Q: The target is an HxlR family transcriptional regulator from Methanobrevibacter: MNTYSKCPIDLVVRLFKKKWVIEILRDLFFGKSRFSEFKQGKPNLSNKVLSNCLKAMEKDGLIKRISDRYERDVEYILTKKGQALNKIVYELAMFSIDEDLGDTKFNEETKGKMKRSFKDKLLFK

The starting binder is a nanobody, numbered sequentially along its chain: DVQLQASGGGSVQAGGSLRLSCVASQNIATIELMGWYRQVPGSQRERVALISNVAIYYAGSVEGRFTISRDNAKNSIYLQMNNLKPEDSAVYYCRANKGRTYWGQGTQVTVSS

The two are predicted to dock like this:
Amino acid sequence: MNTYSKCPIDLVVRLFKKKWVIEILRDLFFGKSRFSEFKQGKPNLSNKVLSNCLKAMEKDGLIKRISDRYERDVEYILTKKGQALNKIVYELAMFSIDEDLGDTKFNEETKGKMKRSFKDKLLFK
Amino acid sequence: DVQLQASGGGSVQAGGSLRLSCVASQNIATIELMGWYRQVPGSQRERVALISNVAIYYAGSVEGRFTISRDNAKNSIYLQMNNLKPEDSAVYYCRANKGRTYWGQGTQVTVSS
């Protein structure tokens, strides 16, 4: 038990250390499940980096790779553990919207629409 | 082995609706992933919608128009297809993964202008 001293937050932060993990989780919660779909809108994400990210997420028990024996119709789906990250991803979005972290400041009407979209995708399953 | 029987295809005018059904030969609660794919002749099979015990996934082209669901009591999954467009015309296939991938026979969906 001499490894007890780790803060629970430090332990969960390890799941996000690889670049792109949070963005891929967002994509999964928004219904994407294929390699090519994760690449959409991410011009700086190489095939090698994405492959390594997905392998790490699978090793951490967040996703499962489902394929046939001919490697056709490969899907990446959330596990129960991966699904349980939904509220964390939701709160990241809320912080970002409330603090105007993007390049564009949004008015309150637009922020409301954005918040409803994230609530629908992340909290109502 | 899992046997899958798909039905509910047909012809409909653009803007119309259809509901596809897929009945499994085993308890679907034990099947880790089920879903719908579609194929137009000469093209690769395209994912439409997937459902697992924890999540639902949609292709971007159908999101907001199609709804996948399951009914464990009837050992079935369904695809409610609303606001159909000519580009939705295809043969639709049911998929199940339980250790292996299993496919049902296709059901034709034809959407006319």

A: All structures and binding effects here are computed rather than measured, so they may be mistaken.

Q: Binder L50, in CDR2, rests against target E75. Would L50S make the binder better?

A: Probably not; it looks far worse. No reliable pose emerges, which suggests that the starting design depends on leucine's bulk here.

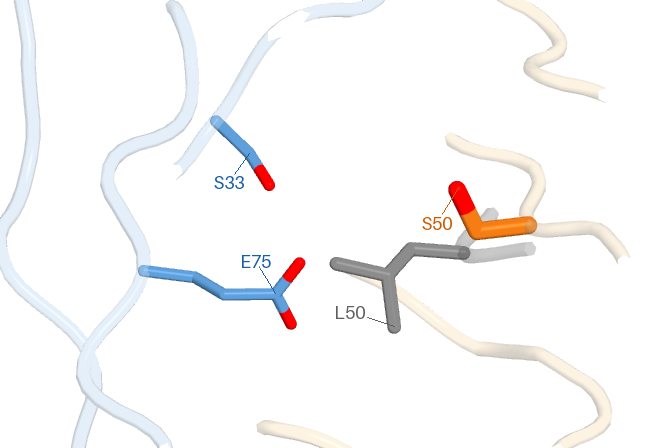
L50S, with the old side chain gray, the new one orange, and target S33 and E75 blue. Each close-up shows one of several predicted models, with close polar atoms joined by dashes; a bond that most other predictions lack is treated as absent in the text.

Q: Binder R95, in CDR3, hydrogen-bonds to the backbone of target D73. Does R95K raise, lower or preserve binding?

A: It roughly preserves predicted binding, and the parent stays. Lysine finds no steady partner. Elsewhere, gains such as binder L33 meeting target E75 may offset losses such as binder R47's salt bridge to E75.

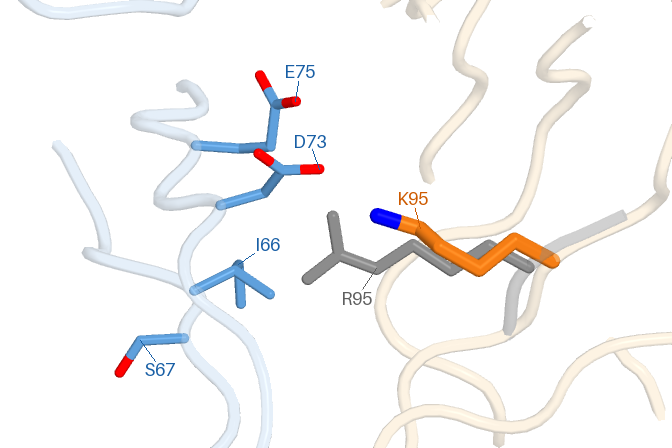
R95K with target I66, S67, D73 and E75.

Q: Should I expect L50G, which removes the side chain lying against target E75, to boost binding?

A: No, expect a steep decline. Glycine makes no lasting contact, binder L33 leaves target I66, and binder Y37 and W103 leave target D73. The gap or the added flexibility may loosen the surrounding interface.

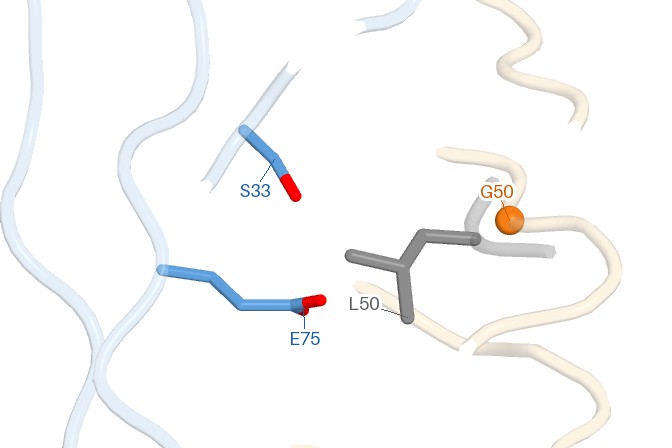
L50G beside target S33 and E75.

Q: Does L50N, putting an amide in place of that leucine at target E75, hurt or help?

A: It hurts badly in the prediction, leaving no trustworthy pose. Asparagine is close to leucine in size but polar, so this parent seems to need hydrophobic character as well as bulk.

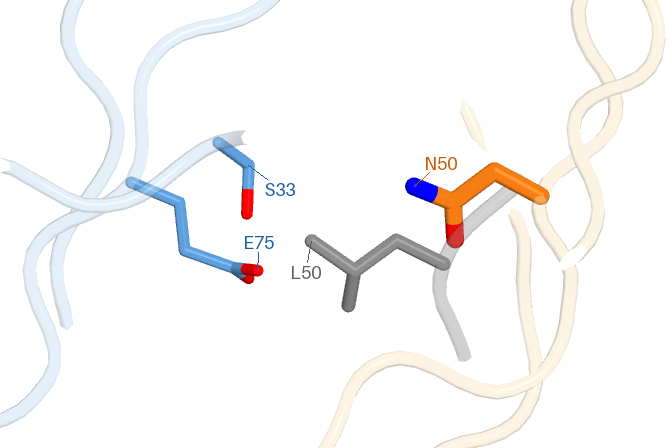
L50N beside target S33 and E75.

Q: Binder Y57, in CDR2, lies against target G31, S33 and I77 and hydrogen-bonds to the L78 backbone. Does Y57V damage binding?

A: It does; predicted binding suffers. Valine retains only the contact with target G31. It has no hydroxyl for the hydrogen bond and is probably too short to cover the patch.

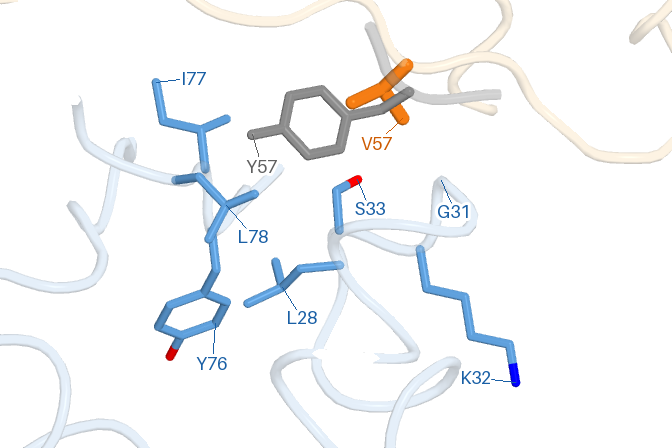
Y57V with target G31, S33, I77 and L78.

Q: L50I alters the contact with target E75, and Y57E replaces the ring over target G31, S33 and I77. Is the pair enhancing, neutral or detrimental?

A: Strongly detrimental to predicted affinity, with no dependable pose. Trading a ring for a carboxylate may be costly, as may isoleucine's different branching, but their effects can't be separated.

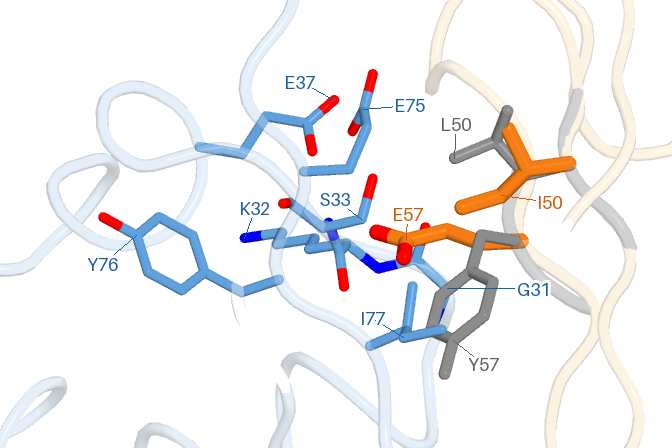
L50I and Y57E overlaid on the parent's pose, with target G31, S33, E75 and I77.

Q: Binder L50 touches target E75, and binder T101, in CDR3, touches target D68. Would L50S with T101E make the binder better?

A: Probably, yes, and this variant becomes the parent. Binder S50 hydrogen-bonds to target E75. Binder E101 stays against target D68 and adds a salt bridge to R69 and a hydrogen bond to its backbone. Binder R95 now forms a salt bridge with target D73.

Since L50S alone looks far worse, T101E makes the difference, perhaps by anchoring CDR3 well enough for serine to find its partner. Whether serine beats leucine in this setting is untested.

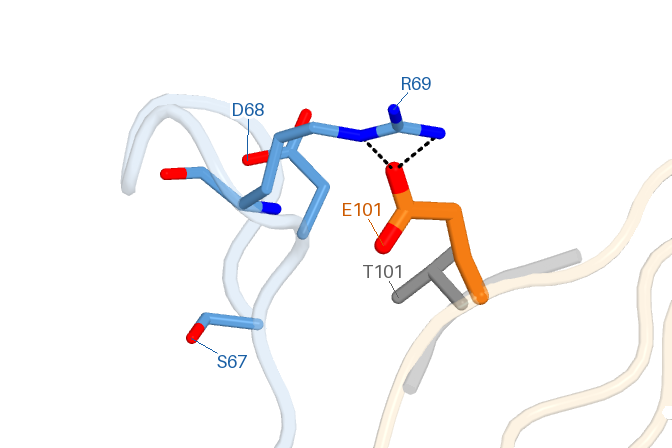
T101E with target S67, D68 and R69.

Q: Does Y57L, replacing the tyrosine bonded to the backbone of target L78, raise, lower or preserve binding?

A: It lowers predicted binding sharply, and the binder can't be placed with confidence. Hydrophobicity alone apparently can't stand in for a flat ring tipped with a hydroxyl.

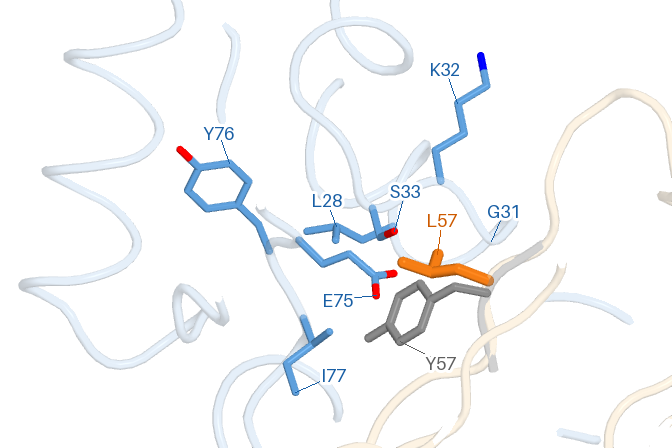
Y57L overlaid on the parent's pose, with target G31, S33 and I77.

Q: In this parent, binder R95 pairs with target D73. Should I expect R95K to boost binding?

A: Yes, a boost is likely, and the mutation is carried forward. Binder K95 forms salt bridges with target D68 and D73, while binder R100 settles against target R69. The same mutation looks neutral in the starting design, so the intervening changes probably position lysine's compact charge where both aspartates can reach it.

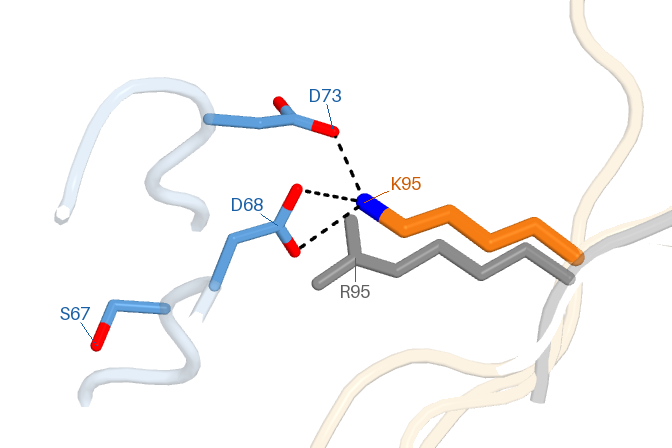
R95K with target S67, D68 and D73.

Q: Binder K98, in CDR3, has no steady contact with the target. Does K98E hurt or help?

A: It is predicted to hurt greatly, and no reliable pose remains. Direct contacts don't explain this. Reversing the charge might disturb the loop or its attraction to the target's acidic residues.

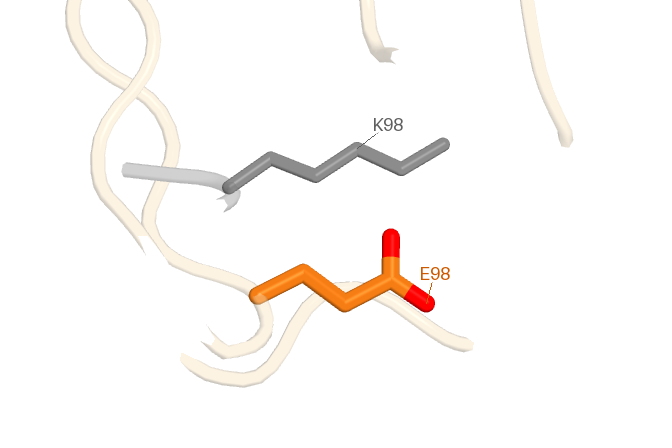
K98E, with no target residue close enough to be drawn.

Q: Binder E32, in CDR1, forms a salt bridge with target K64 and touches I66, while binder E101 pairs with target R69 and lies against D68. Does E32Q with E101M damage binding?

A: It does; modelled binding suffers severely, with no convincing pose. Both mutations remove a negative charge facing a positive one, a plausible cause, though neither can be blamed individually.

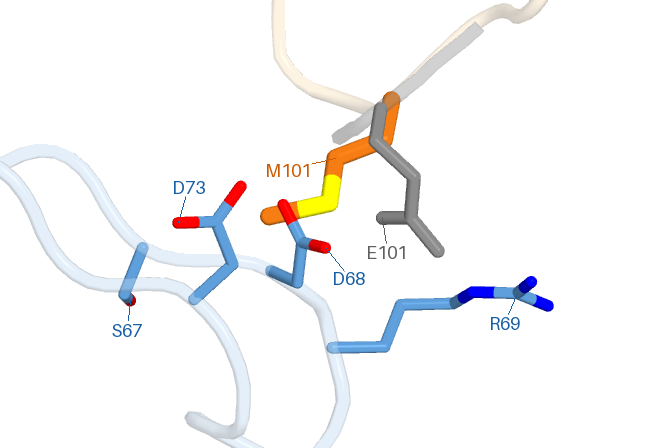
E101M overlaid on the parent's pose, with target S67, D68, R69 and D73.

Q: Binder I56, in CDR2, only grazes target G31. Is I56S enhancing, neutral or detrimental?

A: Enhancing, by prediction, so this is the new parent. Serine also just brushes target G31, and binder E101 loses some packing against target R69, so the contacts don't account for the gain. A small polar residue may simply suit a spot with little target surface to cover.

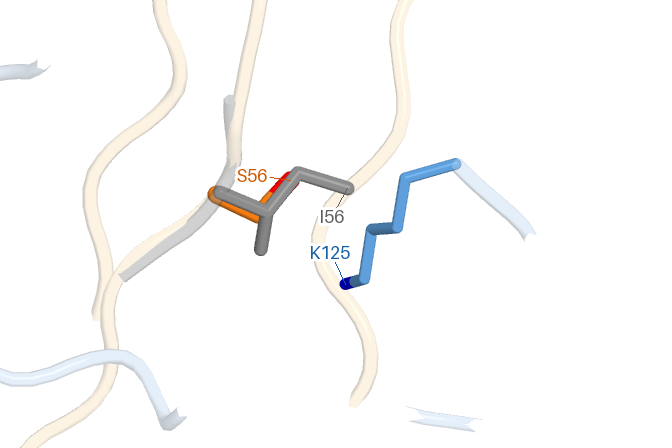
I56S with target K125.

Q: Binder L33, in CDR1, nestles against target I66, E75 and I77, and binder R100 leans on the like-charged target R69. Would L33F with R100P make the binder better?

A: Probably not; it looks far worse. Phenylalanine keeps leucine's partners, but proline has no steady contact, and binder Y37 lets go of target D73. The larger ring might shift the fit, or proline might distort CDR3; this variant can't tell us which.

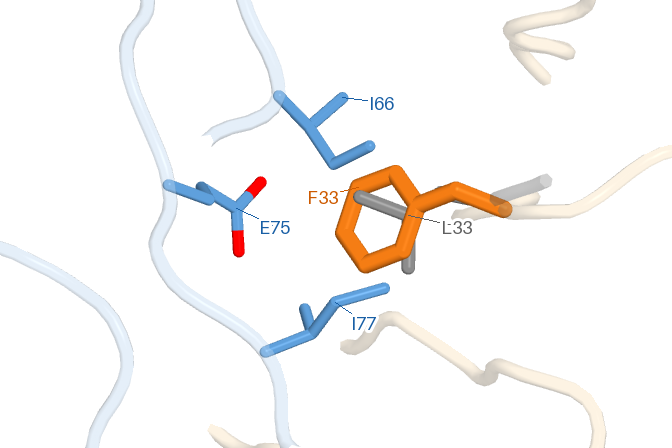
L33F with target I66, E75 and I77.

Q: Binder K95 bridges target D68 and D73, and binder R100 adjoins target R69. Does K95H with R100D raise, lower or preserve binding?

A: It lowers predicted binding. Binder D100 gains a salt bridge to target R69, but binder E101 loses its own, and the largely uncharged histidine holds neither aspartate. The new pairing may merely replace an old one while lysine's bridges go missing, though neither mutation is tested alone.

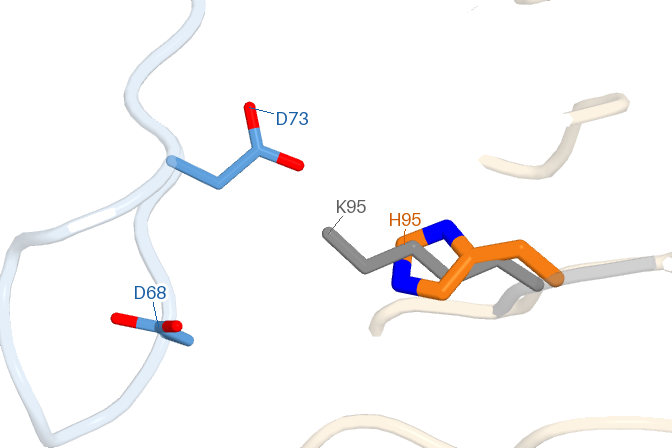
K95H with target D68 and D73.

Q: Binder Y57 still covers target G31, S33 and I77 and bonds to L78. Should I expect Y57K to boost binding?

A: No, expect a large decline. Lysine touches target G31 and bonds to the L28 backbone instead, and binder R47 loses its salt bridge to target E37. A flexible chain seems a poor substitute for the ring's broad surface.

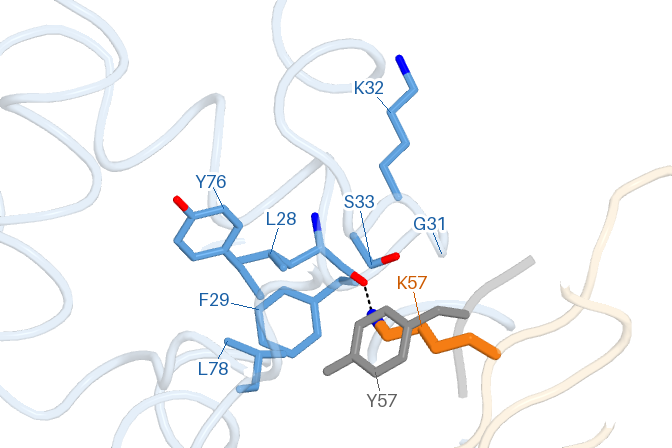
Y57K with target L28, G31, S33 and L78.

Q: Does K95L, removing the charge between target D68 and D73, hurt or help?

A: It likely hurts. Leucine makes no stable contact, and binder N97 shifts its hydrogen bond from target D68 to the S67 backbone. This single mutation supports the idea that the acidic patch favors a positive partner.

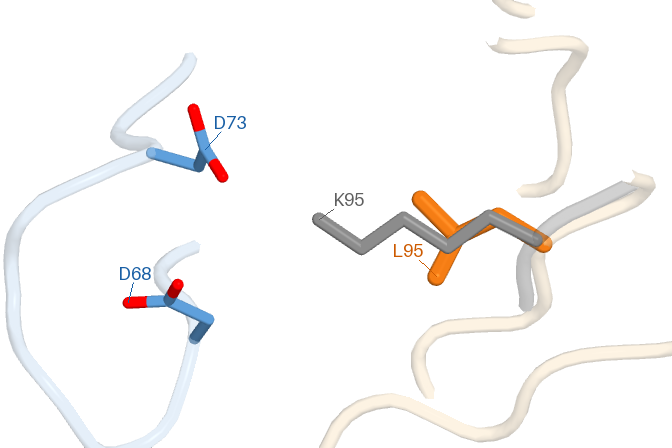
K95L with target D68 and D73.

Q: Y57G takes away the side chain spanning target G31, S33 and I77. Does it damage binding?

A: It does; expected binding falls a long way, and the pose becomes uncertain. Glycine offers neither the ring nor the hydroxyl, and may also slacken CDR2.

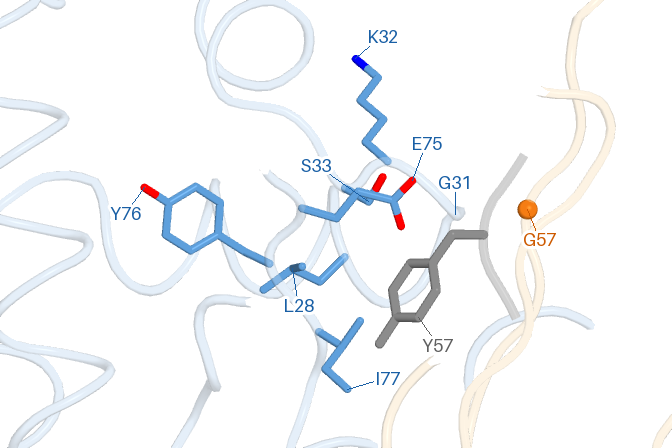
Y57G with target G31, S33 and I77.

Q: Y57R puts a flat, charged group in place of the ring on that same target patch. Is it enhancing, neutral or detrimental?

A: Heavily detrimental in the prediction. Arginine touches target G31 and S33 and bonds to the K32 backbone, but misses I77 and L78. The backbone hydrogen bond between binder Y58 and target G31 also goes, suggesting that this stretch is displaced.

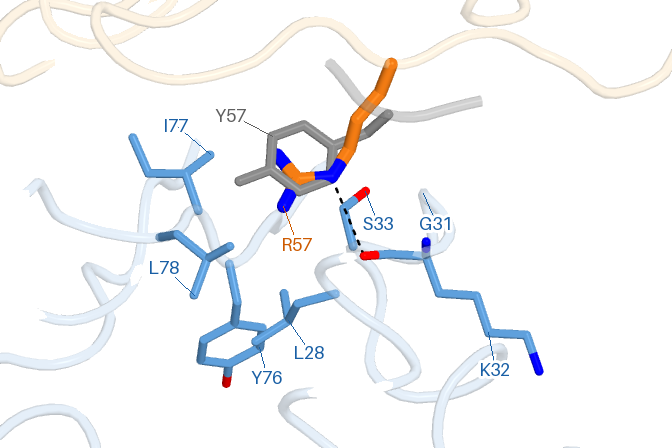
Y57R with target G31, K32, S33, I77 and L78.

Q: Would Y57I, with a branched hydrophobic chain where tyrosine meets target G31, S33 and I77, make the binder better?

A: Probably not; it looks far worse. Isoleucine only skims those residues and makes no bond to target L78. It appears to lack both the reach and the shape.

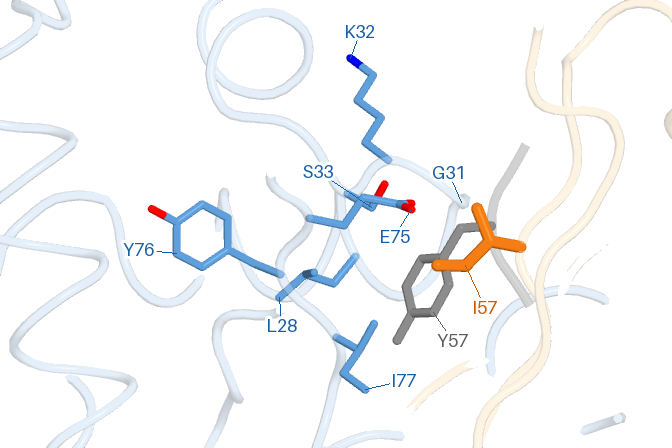
Y57I with target G31, S33 and I77.

Q: Which design comes out best overall?

A: The one carrying L50S, I56S, R95K and T101E. It is predicted to bind far better than the starting design, and its interface is modelled with confidence.

Its sequence is: DVQLQASGGGSVQAGGSLRLSCVASQNIATIELMGWYRQVPGSQRERVASISNVASYYAGSVEGRFTISRDNAKNSIYLQMNNLKPEDSAVYYCKANKGREYWGQGTQVTVSS

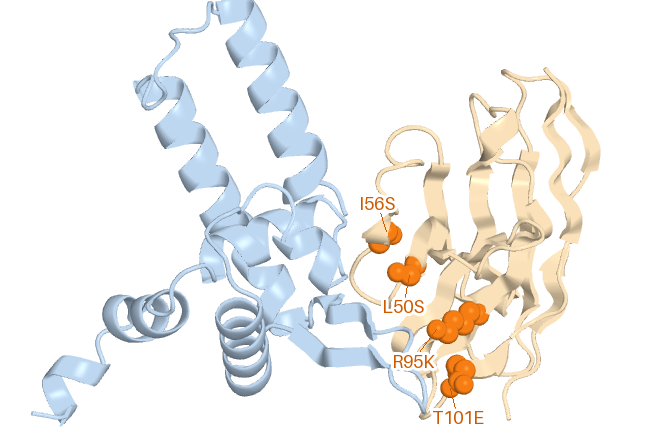
The final complex, with the target pale blue, the binder pale orange, and side chains that differ from the start as orange spheres.

Q: What does this target want from a binder?

A: The predictions favor tyrosine at binder position 57, with its ring across target G31, S33 and I77 and a hydrogen bond to the L78 backbone. They also favor complementary charges in CDR3: lysine at 95 for target D68 and D73, and glutamate at 101 for target R69. Serine is preferred to isoleucine at binder position 56, whereas serine at 50, facing target E75, fares well only alongside binder E101.

The rest of the modelled interface includes salt bridges from binder E32 to target K64, binder R47 to target E37 and E75, and binder E63 to target K121, plus hydrophobic contact from binder L33 to target I66 and I77. None of these is tested by a single mutation.

The predictions argue against replacing binder Y57, removing the positive charge at 95, reversing it at 98, or making position 50 small or polar without that support from CDR3. They also disfavor the combinations E32Q with E101M and L33F with R100P.